Q: What surface does this antibody Fv cover on its target, an SCP2 domain-containing protein from an Acidimicrobiia bacterium?

Target: MGPHPFLSPEWIEAALVLREELASAAPIPVHVARVNLVVTDTPFDDGQFRAYIDTEAGGPLPIPGTLDNADATVILDYPAALAAFVTDDPDIVAHGFLTGTLRVDGDLALVLILFGEGMTDEQAAFARHAQTRLRAITILSED

Starting Fv: VH: EVKLVESEGGLVQPGSSMKFSCTASGFTFSSYIMAWVRQVPGKGLEWVANIYRSGKYIDYLDSLKSRFIISRDNAKNILYLQMSSLKSEDTATYYCARLGIGLYFEYWGQGTTLTVSS VL: DIVMTQSQKFMSTSVGDRVSVTCKASQNINNFLAWYQQKPGQSPKALIYSASNRVSGVPDRFTGSGSGTDFTLTINNVQSEDLAYFCQQTATPNMTFGGGTKLEIK

Computed backbone of the complex, before any changes:
């Protein structure tokens, strides 16, 4: 199977398989966090993709869907989501929030922690590994 | 112990340039957003600029962005502020600061004073 | 730009008192607000972030409250070194500060 466009149906299917493979290796979370993600302006379906992170129910890896009572919701566009999850831009969430290109409703500190602040060495190593695997399934444009 | 030490300040004439450095120790410098904040006599605290962890993103106070350049050297753990075309209203104590989680100024240097007078 | 107003520039108090320092934002900033203390001749010290979270190592006599546009820093058991307090919005890159409130300790 070749790589797929980020958040395409084929990409999501491959990412869920990858998540299952990585689940047992995920480090014990330092922080309890329940965060919804809304990716806007996607080139698929109705232009939105919804996922969540629940550190107690599958570790730090996103799952398609929405939590009813999350600590925060992050709203970001398709290029910002690619940068945050696939191309390892550690500043995209903080910069996006401050400039208004990314919105956070709720607990900003928990969101920043999930996107790289305060990671243990073990968590950072796991995150780099997961990112490498995600990059391998993702079509990255030349520009 | 987190430590931020600004370079020596000075007295300069209007139109001059000045560069401050801030030497950081006691933490992984490249993992934090860094900032300059100044305290203007009679006007209080004023944010100057942020530079993000990778150095890819920078925010400036709009009135200063044509004259001030923030930069960082992650290999040497040094934050810089290059100031040009200095005006009397740039007279202030300049603080190097590290942003904490939650985007507040968690640690501050001791400050360095710039005086711009004719 | 978001204007942060601390309407009380000076407050008289005594050691052991409870005081409340107020801060008003010109528009809704949710809970994206920090409080700082500054002593004469010293750099500012962070006390509170996200309106109500104490920075590590800050005594529990400092309490932050409020959301939206109206915020309060409550100081219990005022001590002789408690001098000046500033609020700051952290919702936009132009992280504007309030003008400050100075305690005059009797």
């Amino acid at each position: 199977m070749g790589p797929h466009p980020f958040l395409s149906p084929e990409w999501i299917e491959a990412a869920l398989v990858l998540r299952e493979e990585l689940a047992s290796a995920a480090p014990i979370p330092v922080h309890v966090a329940r965060v919804n993600l809304v990716v806007t302006d996607t080139p698929f379906d109705d232009g939105q993709f919804r996922a969540y992170i629940d550190t107690e129910a599958g570790g730090p890896l996103p799952i398609p869907g929405t939590l009813d009572n999350a600590d925060a919701t992050v709203i970001l566009d398709y290029p910002a989501a690619l940068a945050a999850f696939v191309t390892d831009d550690p500043d995209i969430v903080a910069h996006g929030f401050l400039t208004g290109t990314l919105r956070v409703d709720g607990d900003l500190a928990l969101v920043l922690i999930l996107f790289g602040e305060g990671m243990t060495d073990e968590q950072a190593a796991f995150a780099r590994h997961a990112q490498t695997r995600l990059r391998a399934i993702t079509i990255l444009s030349e520009d | 112990e987190v430590k931020l030490v600004e370079s020596e300040g000075g007295l300069v004439q209007p139109g001059s340039s000045m560069k401050f450095s801030c030497t950081a120790s006691g933490f992984t410098f490249s993992s934090y957003i860094m900032a300059w904040v100044r305290q203007v006599p009679g006007k209080g605290l004023e944010w100057v600029a942020n530079i993000y962890r990778s150095g890819k993103y920078i925010d400036y106070l709009d009135s200063l962005k044509s004259r001030f350049i923030i930069s960082r050297d992650n290999a040497k753990n040094i934050l810089y502020l290059q100031m040009s075309s200095l005006k009397s209203e740039d007279t202030a104590t300049y603080y190097c600061a590290r942003l904490g989680i939650g985007l507040y100024f968690e640690y501050w240097g001791q400050g360095t004073t710039l005086t711009v007078s004719s | 730009d978001i204007v942060m107003t601390q309407s009380q520039k000076f407050m008289s108090t005594s050691v052991g008192d409870r005081v409340s320092v107020t801060c008003k934002a010109s528009q809704n900033i949710n809970n994206f607000l920090a409080w700082y203390q500054q002593k004469p001749g010293q750099s500012p010290k962070a006390l509170i972030y996200s309106a109500s979270n104490r920075v590590s190592g800050v005594p529990d006599r400092f309490t932050g409250s409020g959301s939206g546009t109206d915020f309060t820093l409550t100081i219990n058991n005022v001590q002789s070194e408690d001098l000046a307090y500033f609020c700051q919005q952290t919702a936009t890159p132009n992280m504007t500060f309030g003008g400050g409130t100075k305690l005059e300790i009797k």

A: It covers a largely helical patch, with hydrophobic Phe97, Leu98, Leu108 and Leu112 flanked by acidic Asp89, Asp91 and Glu117. All structures and effects here come from a prediction model, and real binding may differ. Numbering is sequential along each chain; binder residues are marked VH or VL, and unmarked ones are the target's.

Q: The first trial pairs VH N50R with VL P93V. VH Asn50 only grazes Leu98, while VL Pro93 rests against Leu98 and Thr99. What happens?

A: Predicted affinity is higher, and this becomes the working design. VH Arg50 packs against Leu98, and VL Val93 keeps both neighbours while adding a backbone hydrogen bond with Leu98. Arginine's longer reach and the backbone NH that proline lacks may both help, but their shares cannot be separated.

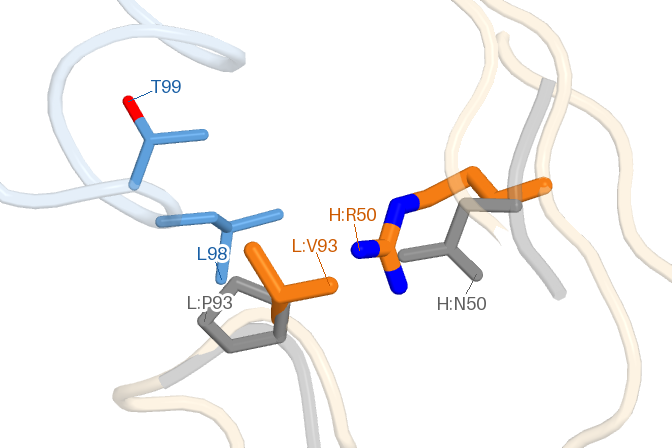
VH N50R and VL P93V beside Leu98 and Thr99, with old side chains in gray, new ones in orange and target residues in blue. Dashes in these pictures mark polar contacts in a single prediction; only those that persist from model to model count as bonds in the text.

Q: In CDR-L1, VL Phe32 lies against Phe97 and Leu108. What does VL F32Y do?

A: It gives higher predicted affinity and joins the working design. The ring keeps the same partners. Elsewhere, VH Ser31 gains hydrogen bonds to the backbone of Gly118 and Met119, while VH Arg53 leaves Pro90 and VH Lys56 loses its salt bridge with Asp89. The added hydroxyl has no evident partner, so the benefit may come from a shift in how the Fv sits.

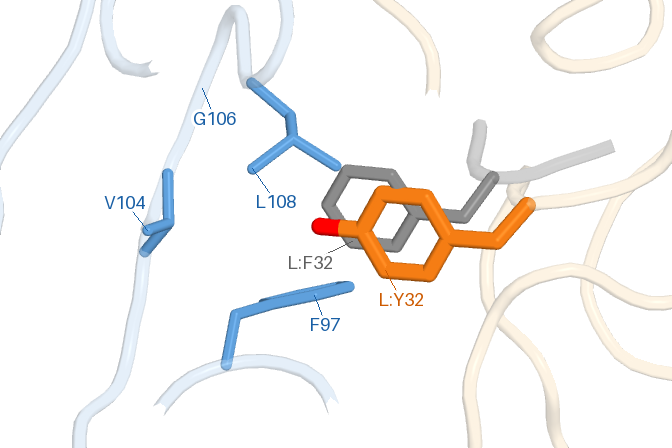
VL F32Y with target Phe97, Val104, Gly106 and Leu108.

Q: VH Ser31, in CDR-H1, now nestles against Gly118 and Met119. How does VH S31F fare?

A: Predicted affinity is lower, so serine stays. The phenylalanine finds no lasting contact, and the hydrogen bonds to that target loop disappear. A bulky ring probably cannot approach the backbone as closely as a small polar residue.

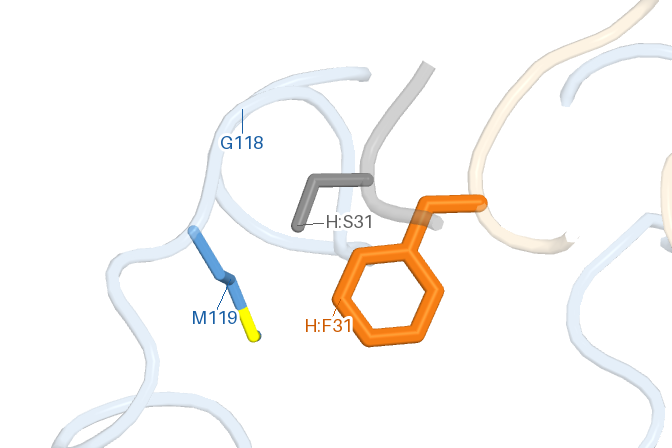
VH S31F with target Gly118 and Met119.

Q: VH Asp59, in CDR-H2, forms a hydrogen bond with His95. What follows from VH D59G?

A: Much lower predicted affinity, and the replacement is dropped. Glycine makes no stable contact, and nearby VH Lys56 loses its salt bridge with Asp88. The carboxylate's bond to histidine probably helps position this part of the binder, and glycine may also loosen the backbone.

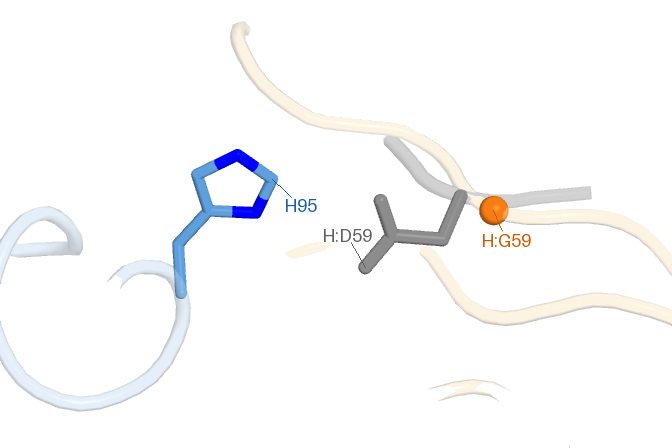
VH D59G with target His95.

Q: VH Arg53, also in CDR-H2, forms a salt bridge with Asp91, touches Glu117 and hydrogen-bonds to the backbone of Phe115 and Gly116. What about VH R53L?

A: With leucine, predicted affinity is lower, and arginine is retained. VH Leu53 packs against Pro90 and Asp91 and keeps a backbone hydrogen bond to Asp91, but the salt bridge and the links to Phe115 and Gly116 are gone. This acidic site, with its available backbone carbonyls, appears to suit a long, positively charged hydrogen-bond donor.

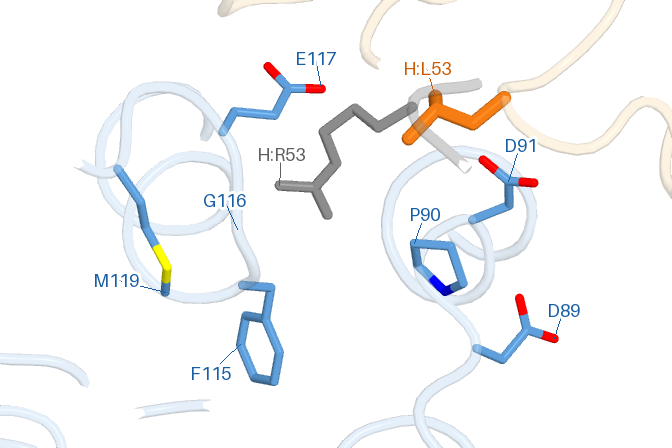
VH R53L with target Asp89, Pro90, Asp91, Phe115, Gly116, Glu117 and Met119.

Q: In CDR-H3, VH Ile101 sits against Ala109 and Ile113. Does VH I101L matter?

A: Predicted affinity is essentially unchanged, so the working design keeps isoleucine. Leucine touches the same pair, plus Glu117. Either isomer seems to cover this hydrophobic patch adequately.

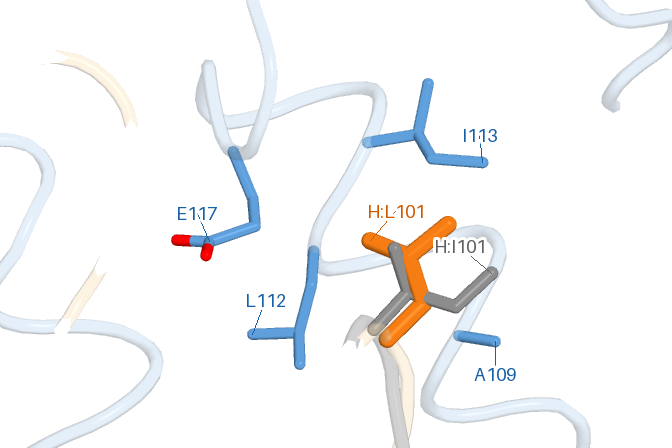
VH I101L with target Ala109, Leu112, Ile113 and Glu117.

Q: The next trial combines VH I101L, at that same patch, with VL V93I, where valine contacts Leu98 and Thr99. What is the result?

A: Predicted affinity holds about level, and neither is kept. VH Leu101 again adds Glu117, which VH Arg53 stops packing against, and VL Ile93 has the same partners as valine. Since VH I101L alone is neutral, the extra carbon at VL position 93 seems to add little.

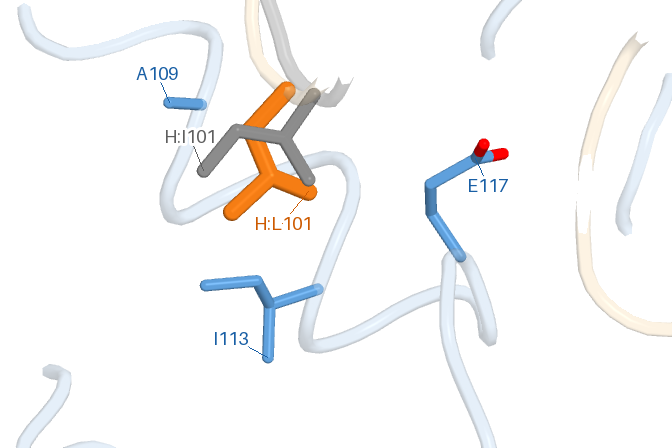
VH I101L with target Ala109, Ile113 and Glu117.

Q: VH Arg53 links Asp91 to the stretch from Phe115 to Glu117. How does VH R53Y compare?

A: It leaves predicted affinity lower and is set aside. Tyrosine packs against Pro90, Asp91 and Glu117, keeps the backbone bond to Asp91 and hydrogen-bonds to Glu117. Like leucine, however, it loses the salt bridge and the bonds to Phe115 and Gly116, suggesting that a hydroxyl cannot replace arginine's charge and multiple donors.

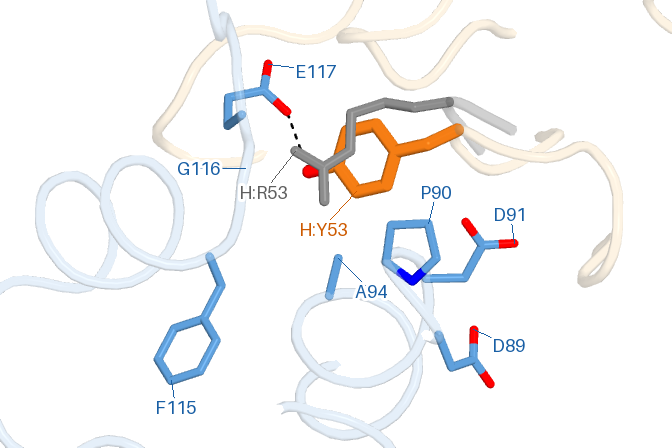
VH R53Y with target Asp89, Pro90, Asp91, Ala94, Phe115, Gly116 and Glu117.

Q: VH Leu103, in CDR-H3, sits among Phe97, Leu98, Leu108 and Leu112, and VL Val93 lies against Leu98 and Thr99. What do VH L103Y and VL V93G do together?

A: Predicted affinity is far lower, and both are discarded. VH Tyr103 trades Leu108 for Ala94 and hydrogen-bonds to Glu117. VL Gly93 makes a backbone bond with Leu98 but has no side chain to pack, and VH Ser31 loses its grip on Gly118 and Met119. A larger, more polar residue in the hydrophobic cluster, the missing valine, or both could be responsible.

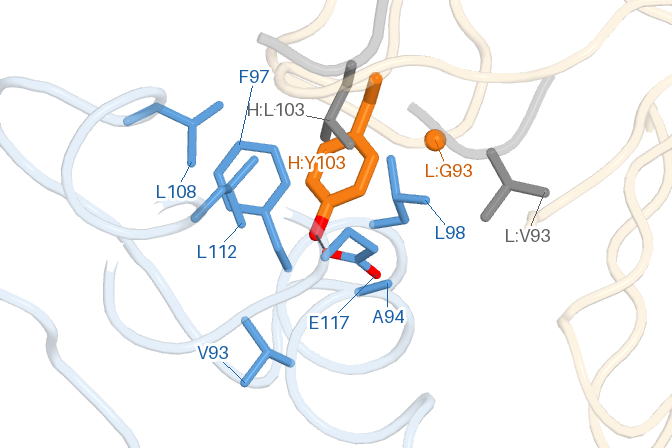
VH L103Y and VL V93G with target Val93, Ala94, Phe97, Leu98, Leu108, Leu112 and Glu117.

Q: VL Thr92, in CDR-L3, only brushes Leu98. What comes of VL T92L?

A: Lower predicted affinity, so threonine remains. Leucine makes no more contact with Leu98, and VH Ser31 again parts from Gly118 and Met119. The local contacts do not explain the loss, though the Fv may sit a little differently.

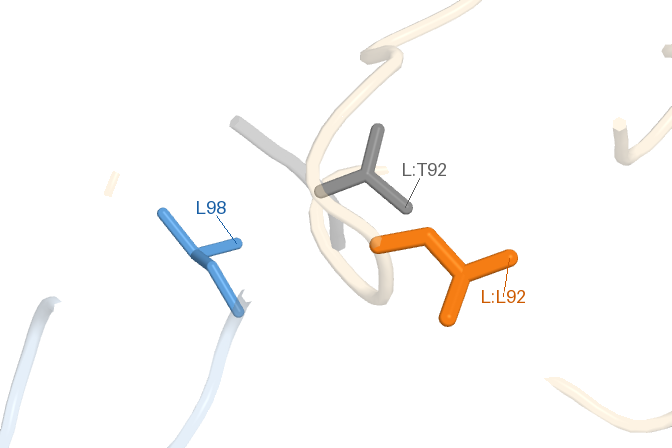
VL T92L with target Leu98.

Q: VL Tyr32 rests its ring on Phe97 and Leu108. What happens with VL Y32I?

A: There is no appreciable change in predicted affinity, and tyrosine stays, even though isoleucine scarcely reaches either residue. Ring packing here therefore seems dispensable. The contacts leave it unclear why isoleucine matches tyrosine when phenylalanine does not.

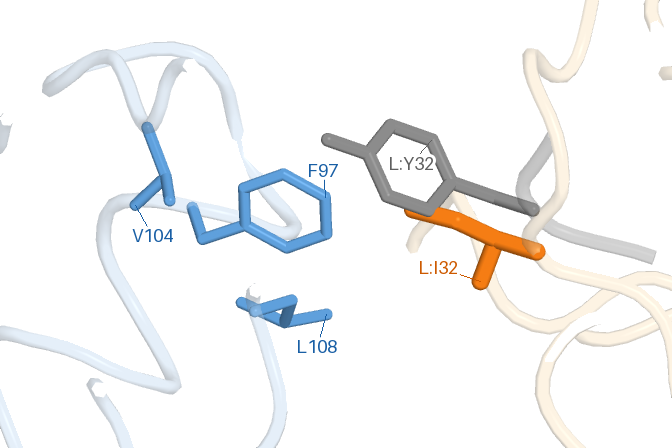
VL Y32I with target Phe97, Val104 and Leu108.

Q: VH Ser31 bonds to Gly118 and Met119, and VH Asp59 to His95. What is the effect of VH S31A with VH D59F?

A: Predicted affinity is much lower, and the pair is rejected. The model cannot place this Fv with confidence, so no new contacts can be described. Both replacements remove polar groups at positions that make hydrogen bonds, a plausible cause, but neither can be singled out.

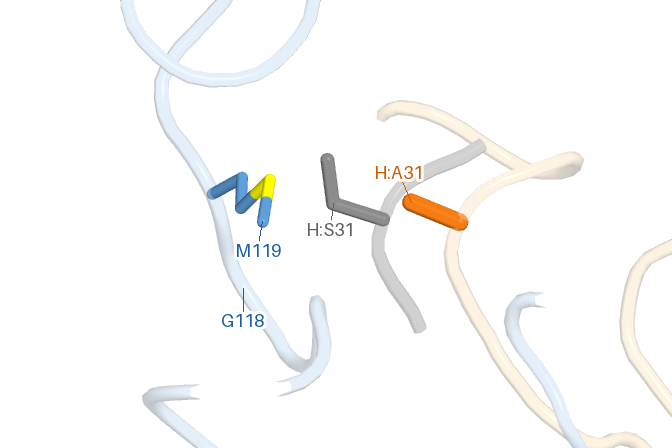
VH S31A with target Gly118 and Met119.

Q: VL Thr90, in CDR-L3, has only marginal contact with Phe97 and Leu98. What about VL T90D?

A: Predicted affinity comes out lower, and the working design stands. Aspartate remains just as peripheral. Elsewhere, VH Thr28 gains a hydrogen bond to Asp121, while VH Lys56 loses Asp88 and VH Ser54 loses Asp89. An unpaired charge near hydrophobic residues may be costly, but the contacts do not settle it.

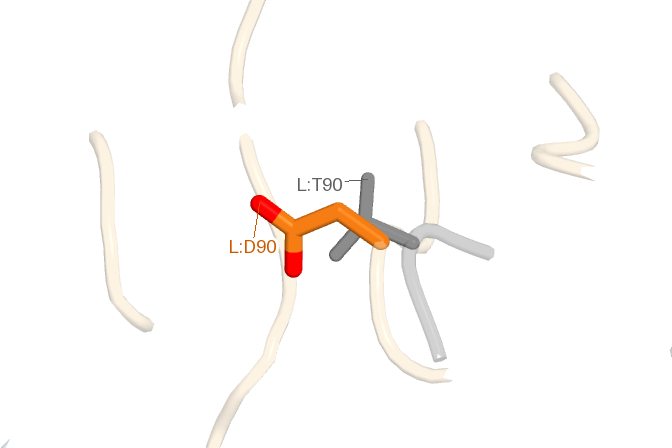
VL T90D, with no target residue near enough to be drawn.

Q: VH Gly102, in CDR-H3, just skims Ala109. How does VH G102P turn out?

A: Predicted affinity is higher, and proline enters the working design. Its ring packs against Leu108 and Ala109. It probably supplies hydrophobic surface that glycine lacks, and may stiffen the loop between VH Ile101 and VH Leu103.

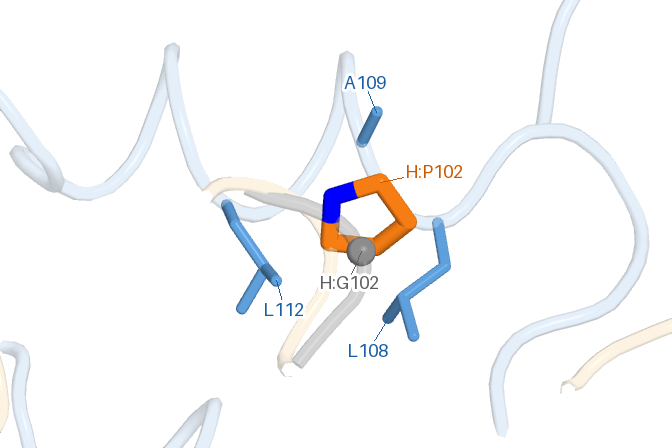
VH G102P with target Leu108, Ala109 and Leu112.

Q: Which design is best overall?

A: The one carrying VH N50R, VH G102P, VL F32Y and VL P93V. Its predicted affinity is far higher than that of the starting Fv, and its interface is modelled with confidence.

Final Fv: VH: EVKLVESEGGLVQPGSSMKFSCTASGFTFSSYIMAWVRQVPGKGLEWVARIYRSGKYIDYLDSLKSRFIISRDNAKNILYLQMSSLKSEDTATYYCARLGIPLYFEYWGQGTTLTVSS VL: DIVMTQSQKFMSTSVGDRVSVTCKASQNINNYLAWYQQKPGQSPKALIYSASNRVSGVPDRFTGSGSGTDFTLTINNVQSEDLAYFCQQTATVNMTFGGGTKLEIK

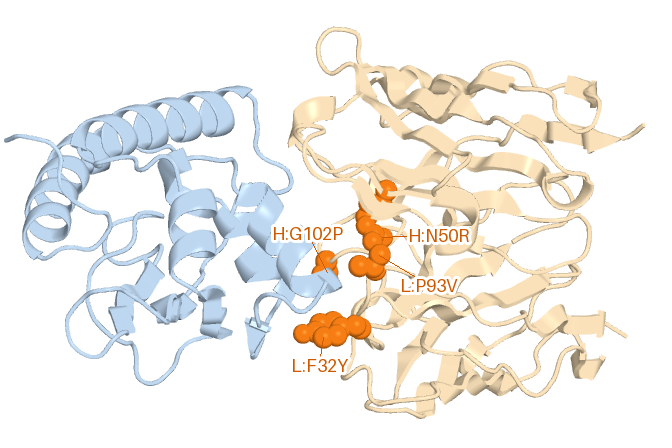
The whole final complex, with the target in pale blue, the binder in pale orange and side chains that differ from the start as orange spheres.

Q: What does this target want from a binder?

A: The predictions favor hydrophobic packing bordered by specific polar bonds. On the helices, that means isoleucine or leucine at VH 101, proline at VH 102 and leucine at VH 103. Around Leu98, they favor VH Arg50 together with valine or isoleucine at VL 93, while VL 32 accepts tyrosine or isoleucine. The polar border calls for arginine at VH 53 for Asp91 and Glu117, aspartate at VH 59 for His95, and a small serine at VH 31 for Gly118 and Met119. VH Tyr52, Ser54, Lys56 and Tyr57 also cover the stretch from Asp88 to His95, though their preferences are untested.

The predictions weigh against neutral replacements for VH Arg53, stripping the side chain from VH Asp59, a bulky ring at VH 31, and tyrosine at VH 103 combined with glycine at VL 93. They also favor threonine over aspartate at VL 90 and over leucine at VL 92, although both positions hardly meet the target.